# Redesigning an antibody Fv against an Actinomycetota N-acetyltransferase

The target, an N-acetyltransferase from Actinomycetota (residues unprefixed): MSQQITDNAGQGRYEIREDGALAGFAEYRLDAGSIVFTHTEVDPAFEGKGVGSALARGALDDVRSRDLSVVPQCPFIKAWIDRHPDYQDLLA

The starting Fv (heavy chain H: and light chain L:, each numbered sequentially): VH: QVQLVQSGAEVKKPGASVKVSCKGSGYNFTEGDIHWVRQAPGQRLEWIGEIEPRSGDTKYNQKFKGRVTLTVDISASTAYMELSSLRSEDTAVYYCARYDLEPWIFTLDIWGQGTLVTVSS VL: DVVMTQSPLSLPVTPGEPASISCRSSQSLLSSYGYTYLNWYLQKPGQSPQLLIYGASNRASGVPDRFSGSGSGTDFTLKISRVEAEDVGVYYCMQDLYPPYTFGQGTKVEIK

Modelled complex:
């Protein structure tokens, strides 16, 4: 099984694919030096398999590599960061 | 078919230790914290602690700090709870549960079947 | 610790009738980002707890629409619009905002 997380800059969202099928996404907008996460979805067919968590981790790892800070307007991304202390340094 | 399967019932004497296992399947075991909750006969559910599988980071209910140790074996997709210096009031059913962080669910969504631990002399 | 208080503790019901369970927390369960960390579980006889409601009002997958949750802040209600025989068991409210996470005393729902 292959899992792939990509930045779809054209649509302003990180996407997660499982064996090529779109399993979820995290929408964002960019503000000078920051990325603002606004909405996250996981396809119901992929619920309960850790896809949402993998998406958050992969997106935030990419954000760190880009030297951006995070504004989590999305409740899911905020809650995820709250429970993962290693990622709290990304918060503005 | 996400599930958590726990080890079997245990009978222990006061002062002993018990180690309960909790094996996860049907999901990426590293993407959900494992929490432990117990229920003594006729009592409410009581949170013991949690472990984050990737880091091994733990949080404990202060009531149990010093007597409980939570660990994980990622290669076996298994979490463990060890409770030491057992007393009769530790007689309870011990549950593991996954804390799911999906866009719609921020709570303990999948529970193991429970492990009865009986402490008697 | 956040104290969770349920009422009533025992609730005999006739099948087909509505049921209502209240839960009160000693502090607000509303997070700074608008999520309410209040959950409802059903423990059927001889079983582990199963999630019914999360975020105060959202039904978990597979939960019939006769179950609904409401409330905010410190006062919460679980309603069953028409009780069925399979709904017997002990209902718990639970908060998972402030460690240690805490449960209510339970409300035993039974058929009379």
């Amino acid at each position: 099984m292959s899992q792939q997380i990509t930045d779809n800059a054209g649509q302003g969202r990180y996407e997660i694919r499982e064996d090529g099928a779109l399993a979820g996404f995290a929408e964002y907008r960019l503000d000078a030096g920051s990325i603002v996460f606004t909405h996250t979805e996981v396809d119901p067919a992929f619920e309960g398999k850790g896809v949402g968590s993998a998406l958050a981790r992969g997106a935030l790892d990419d954000v760190r590599s880009r030297d951006l800070s995070v504004v989590p307007q999305c409740p899911f991304i905020k809650a995820w960061i709250d429970r993962h202390p290693d990622y709290q340094d990304l918060l503005a | 078919q996400v599930q958590l399967v726990q080890s079997g019932a245990e009978v222990k004497k006061p002062g002993a230790s018990v180690k309960v296992s909790c094996k996860g399947s049907g999901y990426n075991f590293t993407e959900g914290d494992i929490h432990w909750v117990r229920q003594a006969p006729g009592q409410r559910l009581e949170w013991i602690g949690e472990i984050e599988p990737r880091s091994g980071d733990t949080k404990y209910n202060q009531k149990f700090k010093g007597r409980v140790t939570l660990t994980v074996d990622i290669s076996a997709s298994t979490a463990y709870m060890e409770l030491s210096s057992l007393r009769s009031e530790d007689t309870a059913v011990y549950y593991c549960a996954r804390y799911d962080l999906e866009p719609w669910i921020f709570t303990l969504d999948i529970w193991g079947q429970g492990t009865l631990v009986t402490v008697s002399s | 610790d956040v104290v969770m208080t349920q009422s009533p503790l025992s609730l005999p019901v006739t099948p087909g009738e509505p049921a209502s369970i209240s839960c009160r927390s000693s502090q607000s369960l509303l997070s700074s980002y608008g999520y309410t960390y209040l959950n409802w579980y059903l423990q059927k006889p001889g079983q582990s707890p199963q999630l019914l409601i999360y975020g105060a009002s959202n039904r978990a997958s597979g939960v019939p629409d006769r179950f609904s949750g409401s409330g905010s802040g410190t006062d919460f209600t679980l309603k069953i619009s028409r009780v069925e025989a399979e709904d017997v068991g002990v209902y718990y409210c639970m908060q998972d905002l402030y460690p240690p996470y805490t449960f209510g005393q339970g409300t035993k729902v039974e058929i009379k």

All structures and binding outcomes here were computed, and none was measured.

## Step 1: H:D100T

H:D100T was a predicted loss for binding. H:Asp100, in CDR-H3, had only grazed Gly48, and the threonine variant could not be placed reliably on the target. So slight a contact did not explain the loss, and the starting design remained the current lead.

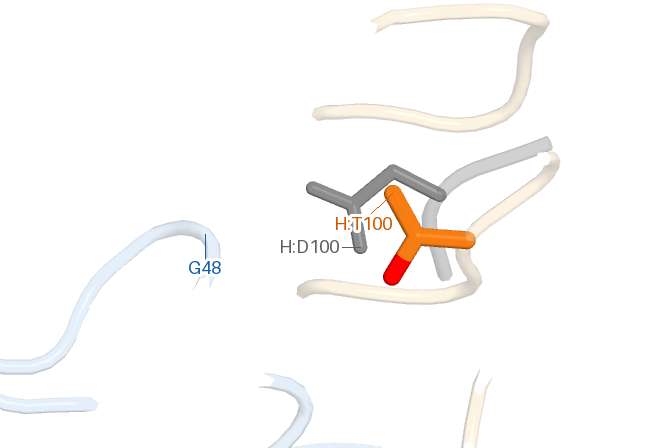
H:D100T beside target Gly48, with the old side chain gray, the new one orange and target residues blue. Each close-up shows one of several predicted models, with close polar atoms joined by dashes; the text counts only contacts that most of the models share.

## Step 2: H:E31I + L:Y37I

If tested, H:E31I + L:Y37I would be expected to trail the current lead. H:Glu31 had rested against Gly50, Ser53 and Ala54, hydrogen-bonding to Ser53 and forming a salt bridge with Arg57, while L:Tyr37 merely brushed Ala79. The variant had no dependable pose. Isoleucine can supply neither polar interaction, a plausible cost, although the replacements were not separated.

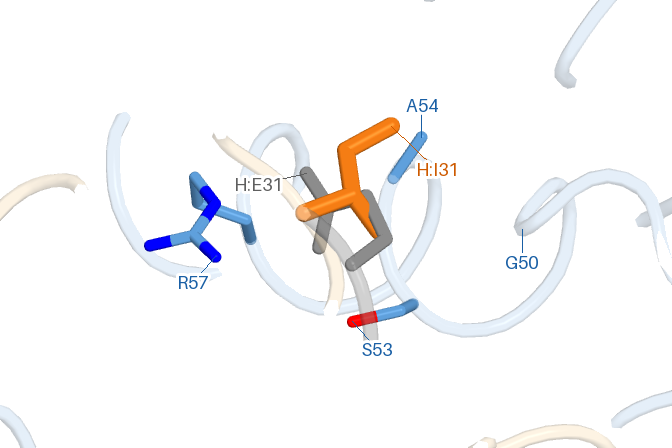
H:E31I with target Gly50, Ser53, Ala54 and Arg57.

## Step 3: H:L101F

Computationally, the binder carrying H:L101F bound more favorably, and it became the current lead. Leucine had packed against Trp80 and Arg83. Phenylalanine kept those contacts, reached His84 and gained a backbone-to-backbone hydrogen bond with Ser53, though H:Arg98 stopped packing against Gly48. The broad ring probably covered this partly aromatic patch better.

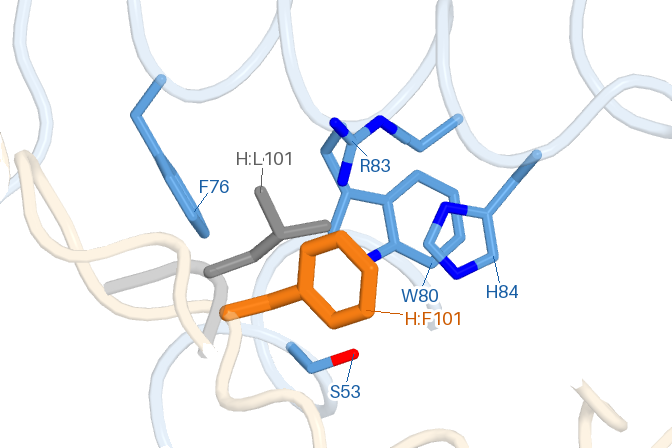
H:L101F with target Ser53, Phe76, Trp80, Arg83 and His84.

## Step 4: H:Y99W + H:E102L + H:P103L

Predicted binding after H:Y99W + H:E102L + H:P103L was sharply reduced. H:Tyr99 had hydrogen-bonded to Arg83, H:Glu102 had bonded to the Gly52 backbone, and H:Pro103 had lain against Thr40, Val42 and Phe76. No reliable pose emerged. CDR-H3 lost a hydroxyl, a charge and proline's rigidity together, so any of them might have mattered.

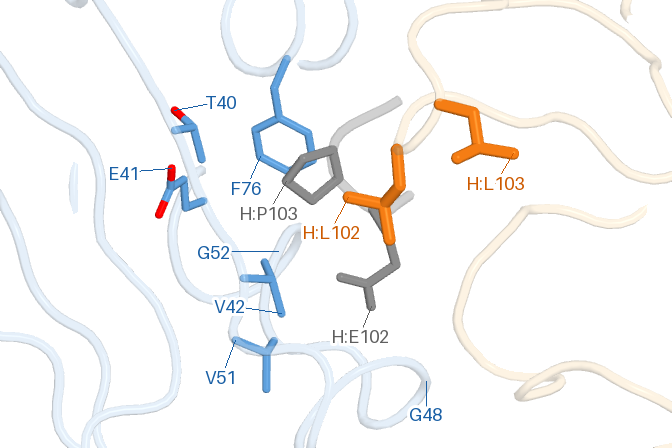
H:E102L and H:P103L near target Thr40, Val42, Gly52 and Phe76.

## Step 5: H:R98S + H:E102W

H:R98S + H:E102W was a large loss for modelled binding. H:Arg98 and H:Glu102 had hydrogen-bonded to the backbone at Gly48 and Gly52, respectively. Serine may have been too short to reach and tryptophan too bulky for this glycine-rich stretch, but the variant's placement was too uncertain to tell.

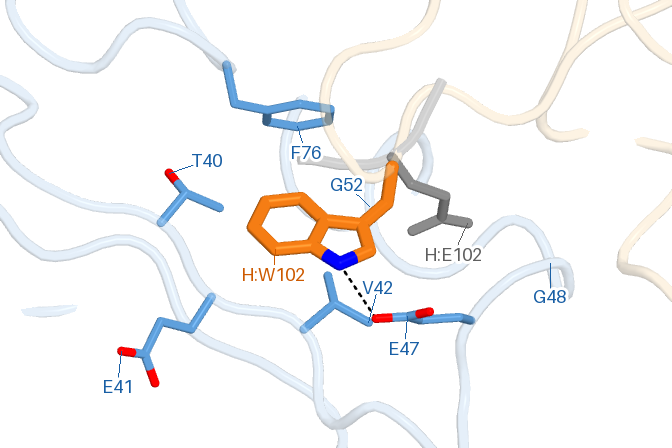
H:E102W near target Val42, Glu47, Gly48, Gly52 and Phe76.

## Step 6: H:E52S

In a test, H:E52S would be expected to fall behind the current lead. H:Glu52, in CDR-H2, had formed a salt bridge with Arg57 and a hydrogen bond with His84. Serine made no consistent contact, presumably lacking the reach and charge to engage them.

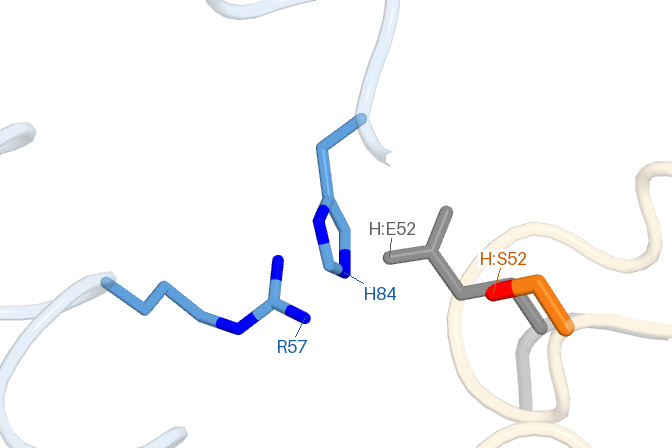
H:E52S with target Arg57 and His84.

## Step 7: H:F101T + H:P103E

In the computation, the binder with H:F101T + H:P103E bound far less favorably than the current lead. H:Phe101 had covered Trp80, Arg83 and His84, and H:Pro103 had met Thr40, Val42 and Phe76. A small polar residue and an acid probably suited that packing poorly, although no trustworthy pose showed how.

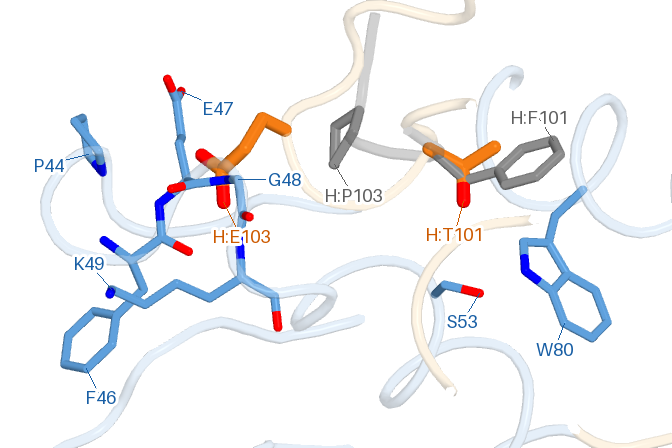
H:F101T + H:P103E laid onto the earlier design's pose, near target Phe46, Glu47, Ser53 and Trp80.

## Step 8: H:P103W

Modelled binding after H:P103W was reduced. Tryptophan kept proline's contact with Thr40 and touched Glu41, but gave up Val42 and Phe76. H:Phe101 also lost its backbone bond to Ser53. New packing by H:Arg98 and H:Glu102 apparently did not compensate, suggesting that proline's compact shape mattered more than added surface.

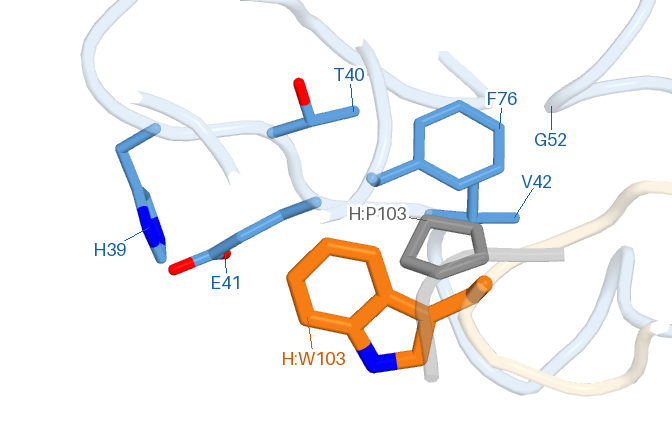
H:P103W with target Thr40, Glu41, Val42 and Phe76.

## Step 9: H:E52D + H:E102D + H:I105F

H:E52D + H:E102D + H:I105F was a computed loss for binding. The shorter H:Asp52 kept the Arg57 salt bridge but lost the His84 hydrogen bond. H:Asp102 bonded to the backbone of Gly48 instead of Gly52, and H:Phe105, like isoleucine, only skimmed Glu47. H:Phe101 gained packing against Phe76 and Ala79. The missing His84 bond was one possible cause.

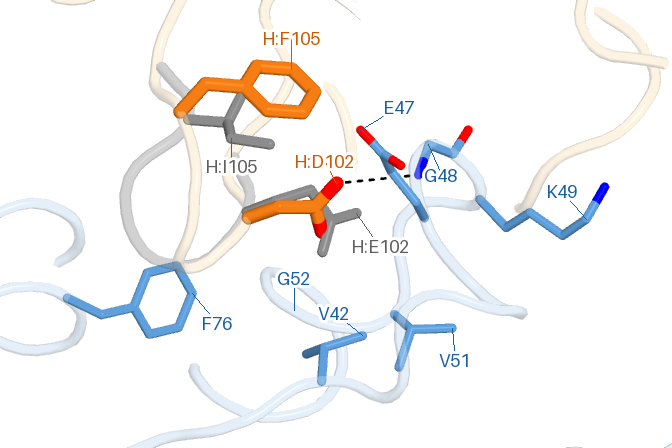
H:E102D and H:I105F near target Glu47, Gly48, Gly52 and Phe76.

## Step 10: H:E31D + H:F101L

If tested, H:E31D + H:F101L would be expected to land far behind the current lead. The pair shortened the acid that had reached Ser53 and Arg57 and undid the favorable replacement of step 3. The variant could not be positioned with confidence, and each replacement's share of the loss stayed unknown.

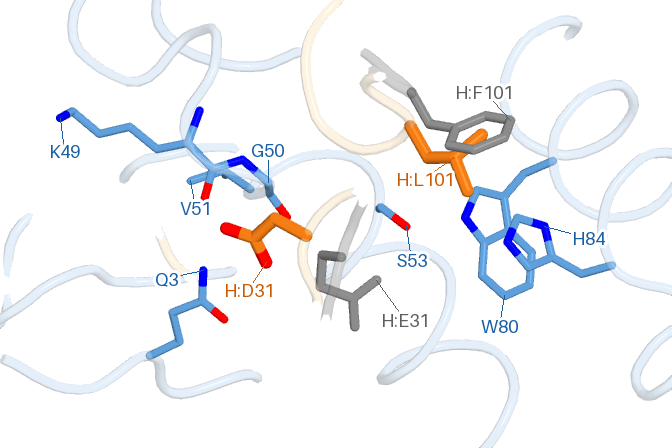
H:E31D + H:F101L laid onto the earlier design's pose, near target Gly50, Ser53, Trp80 and His84.

## Step 11: H:E102D + L:Y37F

Computationally, the binder carrying H:E102D + L:Y37F bound more favorably, and both replacements were kept. H:Asp102 hydrogen-bonded to the backbone of Gly48 as well as Gly52, while L:Phe37 only grazed Arg83, where tyrosine had packed. H:Phe106 gained Trp80, and H:Phe101 lost its Ser53 bond. H:E102D had also appeared in the losing step 9, so its companions evidently mattered.

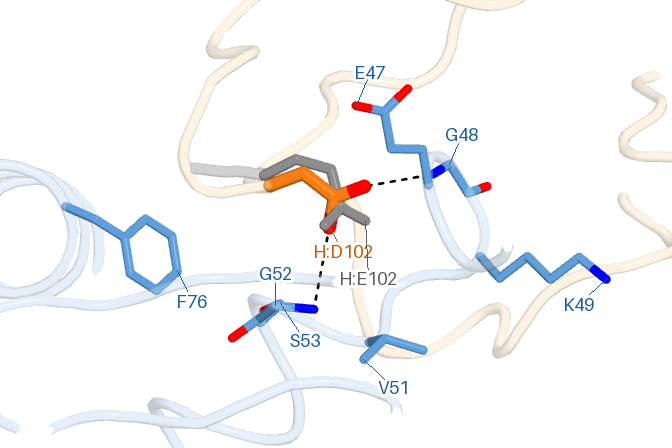
H:E102D near target Gly48, Lys49, Val51, Gly52 and Ser53.

## Step 12: H:G26L + H:F106L + H:D109E

Predicted binding after H:G26L + H:F106L + H:D109E was reduced. H:Phe106 had spanned Phe76, Ala79 and Trp80, whereas leucine held only Ala79. H:Glu109 brought negative charge near Glu47, and H:Leu26 lost glycine's faint touch on Lys49. H:Asn28 gained contacts, but backbone bonds from H:Arg98 to Gly48 and H:Asp102 to Gly52 disappeared. Thinner packing and charge repulsion were both plausible costs.

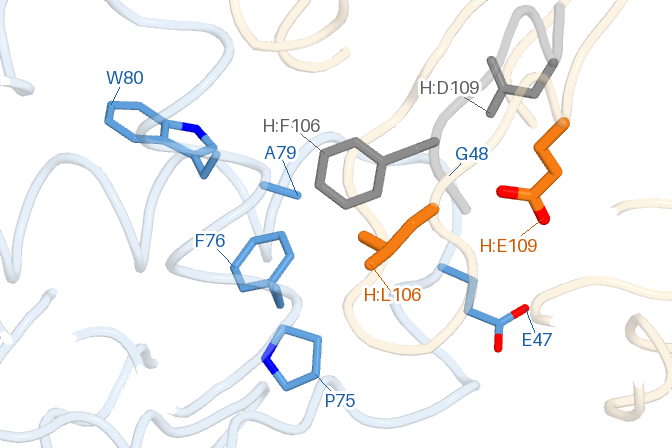
H:F106L and H:D109E with target Glu47, Phe76, Ala79 and Trp80.

## Step 13: H:N28H + H:D100N + H:W104Y

H:N28H + H:D100N + H:W104Y was a predicted gain for binding and gave the new current lead. Where asparagine had hardly engaged, H:His28 hydrogen-bonded to Gln3 and Glu18 and, backbone to backbone, to Lys49. H:Tyr104 settled against Pro75 and Phe76, whereas tryptophan had lacked a stable contact. H:Asn100 still only brushed Gly48.

H:Asp102 added bonds to the Gly50 and Ser53 backbone, while H:Tyr99 stopped packing against Arg83 and H:Phe101 against Trp80. The histidine and new tyrosine looked like contributors, but neither was tried alone.

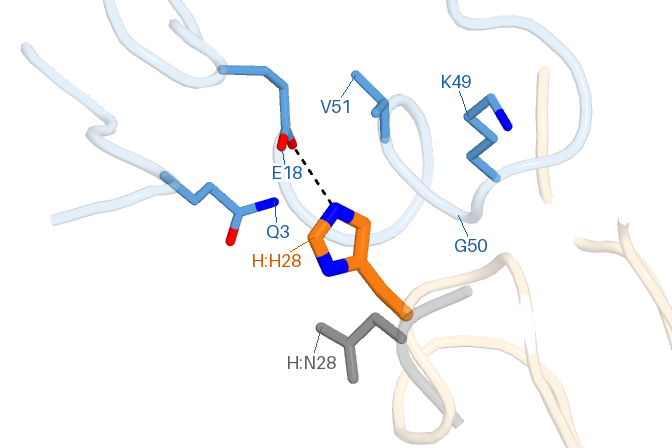
H:N28H with target Gln3, Glu18, Lys49 and Gly50.

## Step 14: H:D33Y + L:F37L

In a test, H:D33Y + L:F37L would be expected to beat the current lead, and both were carried forward. H:Asp33 had made no lasting contact, but the longer tyrosine leaned on His84 and hydrogen-bonded to the Arg83 backbone. L:Leu37 scarcely reached Arg83, where phenylalanine had by then been packing, and L:Tyr33 gained a bond to that arginine. The added contacts may have outweighed the lost packing.

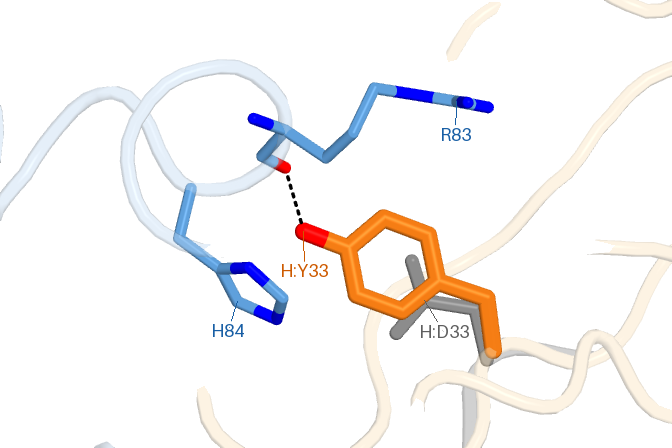
H:D33Y with target Arg83 and His84.

## Step 15: H:Y27K

As modelled, the binder carrying H:Y27K bound less favorably than the current lead. H:Tyr27 had lain against Lys49, while lysine touched Met1 and formed a salt bridge with Glu18. H:His28 traded its Lys49 backbone bond for packing, and H:Glu31 lost Gly50. The new charge pair apparently did not repay the disturbance to CDR-H1.

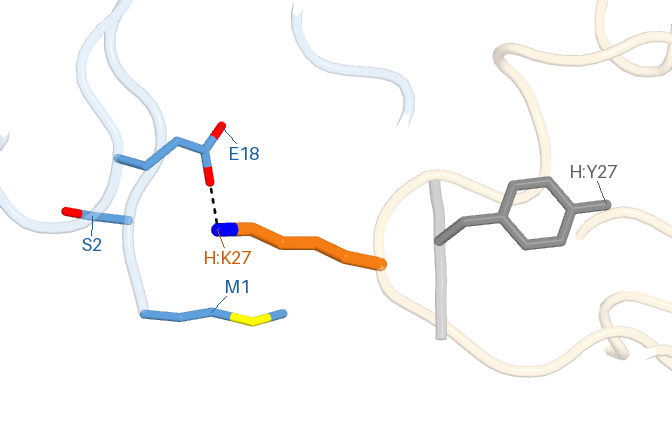
H:Y27K with target Met1, Ser2 and Glu18, the old binder laid onto the new pose.

## Step 16: H:D102G

Predicted binding after H:D102G was improved, and the replacement was kept. Aspartate had hydrogen-bonded along the backbone from Gly48 to Ser53, whereas glycine merely grazed Phe76. However, H:Tyr104 now packed against Val42 and Glu47 and bonded to the Val42 backbone, though L:Tyr33 lost its Arg83 bond. Glycine may have let the loop settle differently, or spared it the cost of burying a charge.

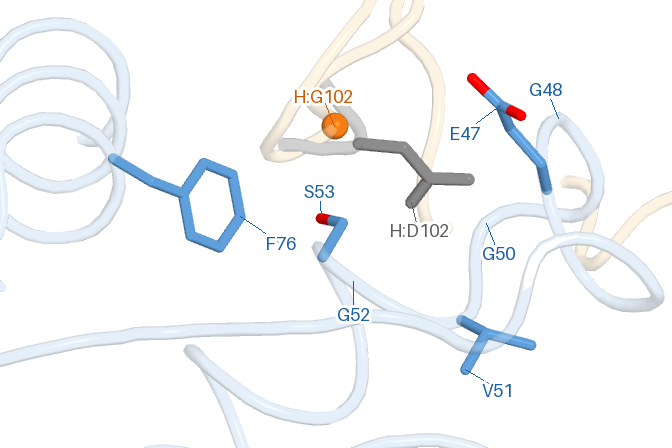
H:D102G near target Gly48, Gly50, Gly52, Ser53 and Phe76.

## The resulting design

The best design came from step 16 and was predicted to bind far better than the start. It carried H:N28H + H:D33Y + H:D100N + H:L101F + H:E102G + H:W104Y + L:Y37L.

Its sequence: VH: QVQLVQSGAEVKKPGASVKVSCKGSGYHFTEGYIHWVRQAPGQRLEWIGEIEPRSGDTKYNQKFKGRVTLTVDISASTAYMELSSLRSEDTAVYYCARYNFGPYIFTLDIWGQGTLVTVSS VL: DVVMTQSPLSLPVTPGEPASISCRSSQSLLSSYGYTLLNWYLQKPGQSPQLLIYGASNRASGVPDRFSGSGSGTDFTLKISRVEAEDVGVYYCMQDLYPPYTFGQGTKVEIK

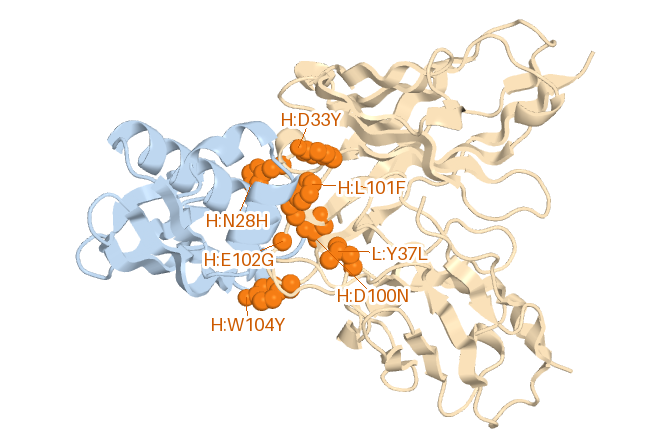
The whole final complex, with the target pale blue, the binder pale orange and side chains that differ from the start as orange spheres.

## What this target wants from a binder

The predictions favored aromatic side chains along Pro75 to His84. H:Phe101 had the clearest support, having improved the design alone. H:Phe106, H:Tyr33, L:Tyr33 and L:Tyr35 also packed there, and H:Tyr99 hydrogen-bonded to Arg83.

Around the glycine-rich stretch from Glu47 to Ser53, the favored design used a ring at H:27 against Lys49, a hydrogen-bonding histidine at H:28, and H:Arg98 reaching the Gly48 backbone. Long acids were preferred at H:31 and H:52, near Arg57, although H:31 was never changed alone and H:Glu52 was not among the final contacts. At the tip of CDR-H3, the predictions favored glycine at H:102, compact proline at H:103 against Val42 and Phe76, and tyrosine at H:104.

They disfavored lysine at H:27, serine at H:52 and tryptophan at H:103. Combined replacements also argued, less firmly, against bulky hydrophobic residues at H:102, smaller ones at H:106 and an acid extended toward Glu47. More polar contacts were no guarantee of better predicted binding: a replacement that added a salt bridge lost, while one that gave up a hydrogen-bond network won.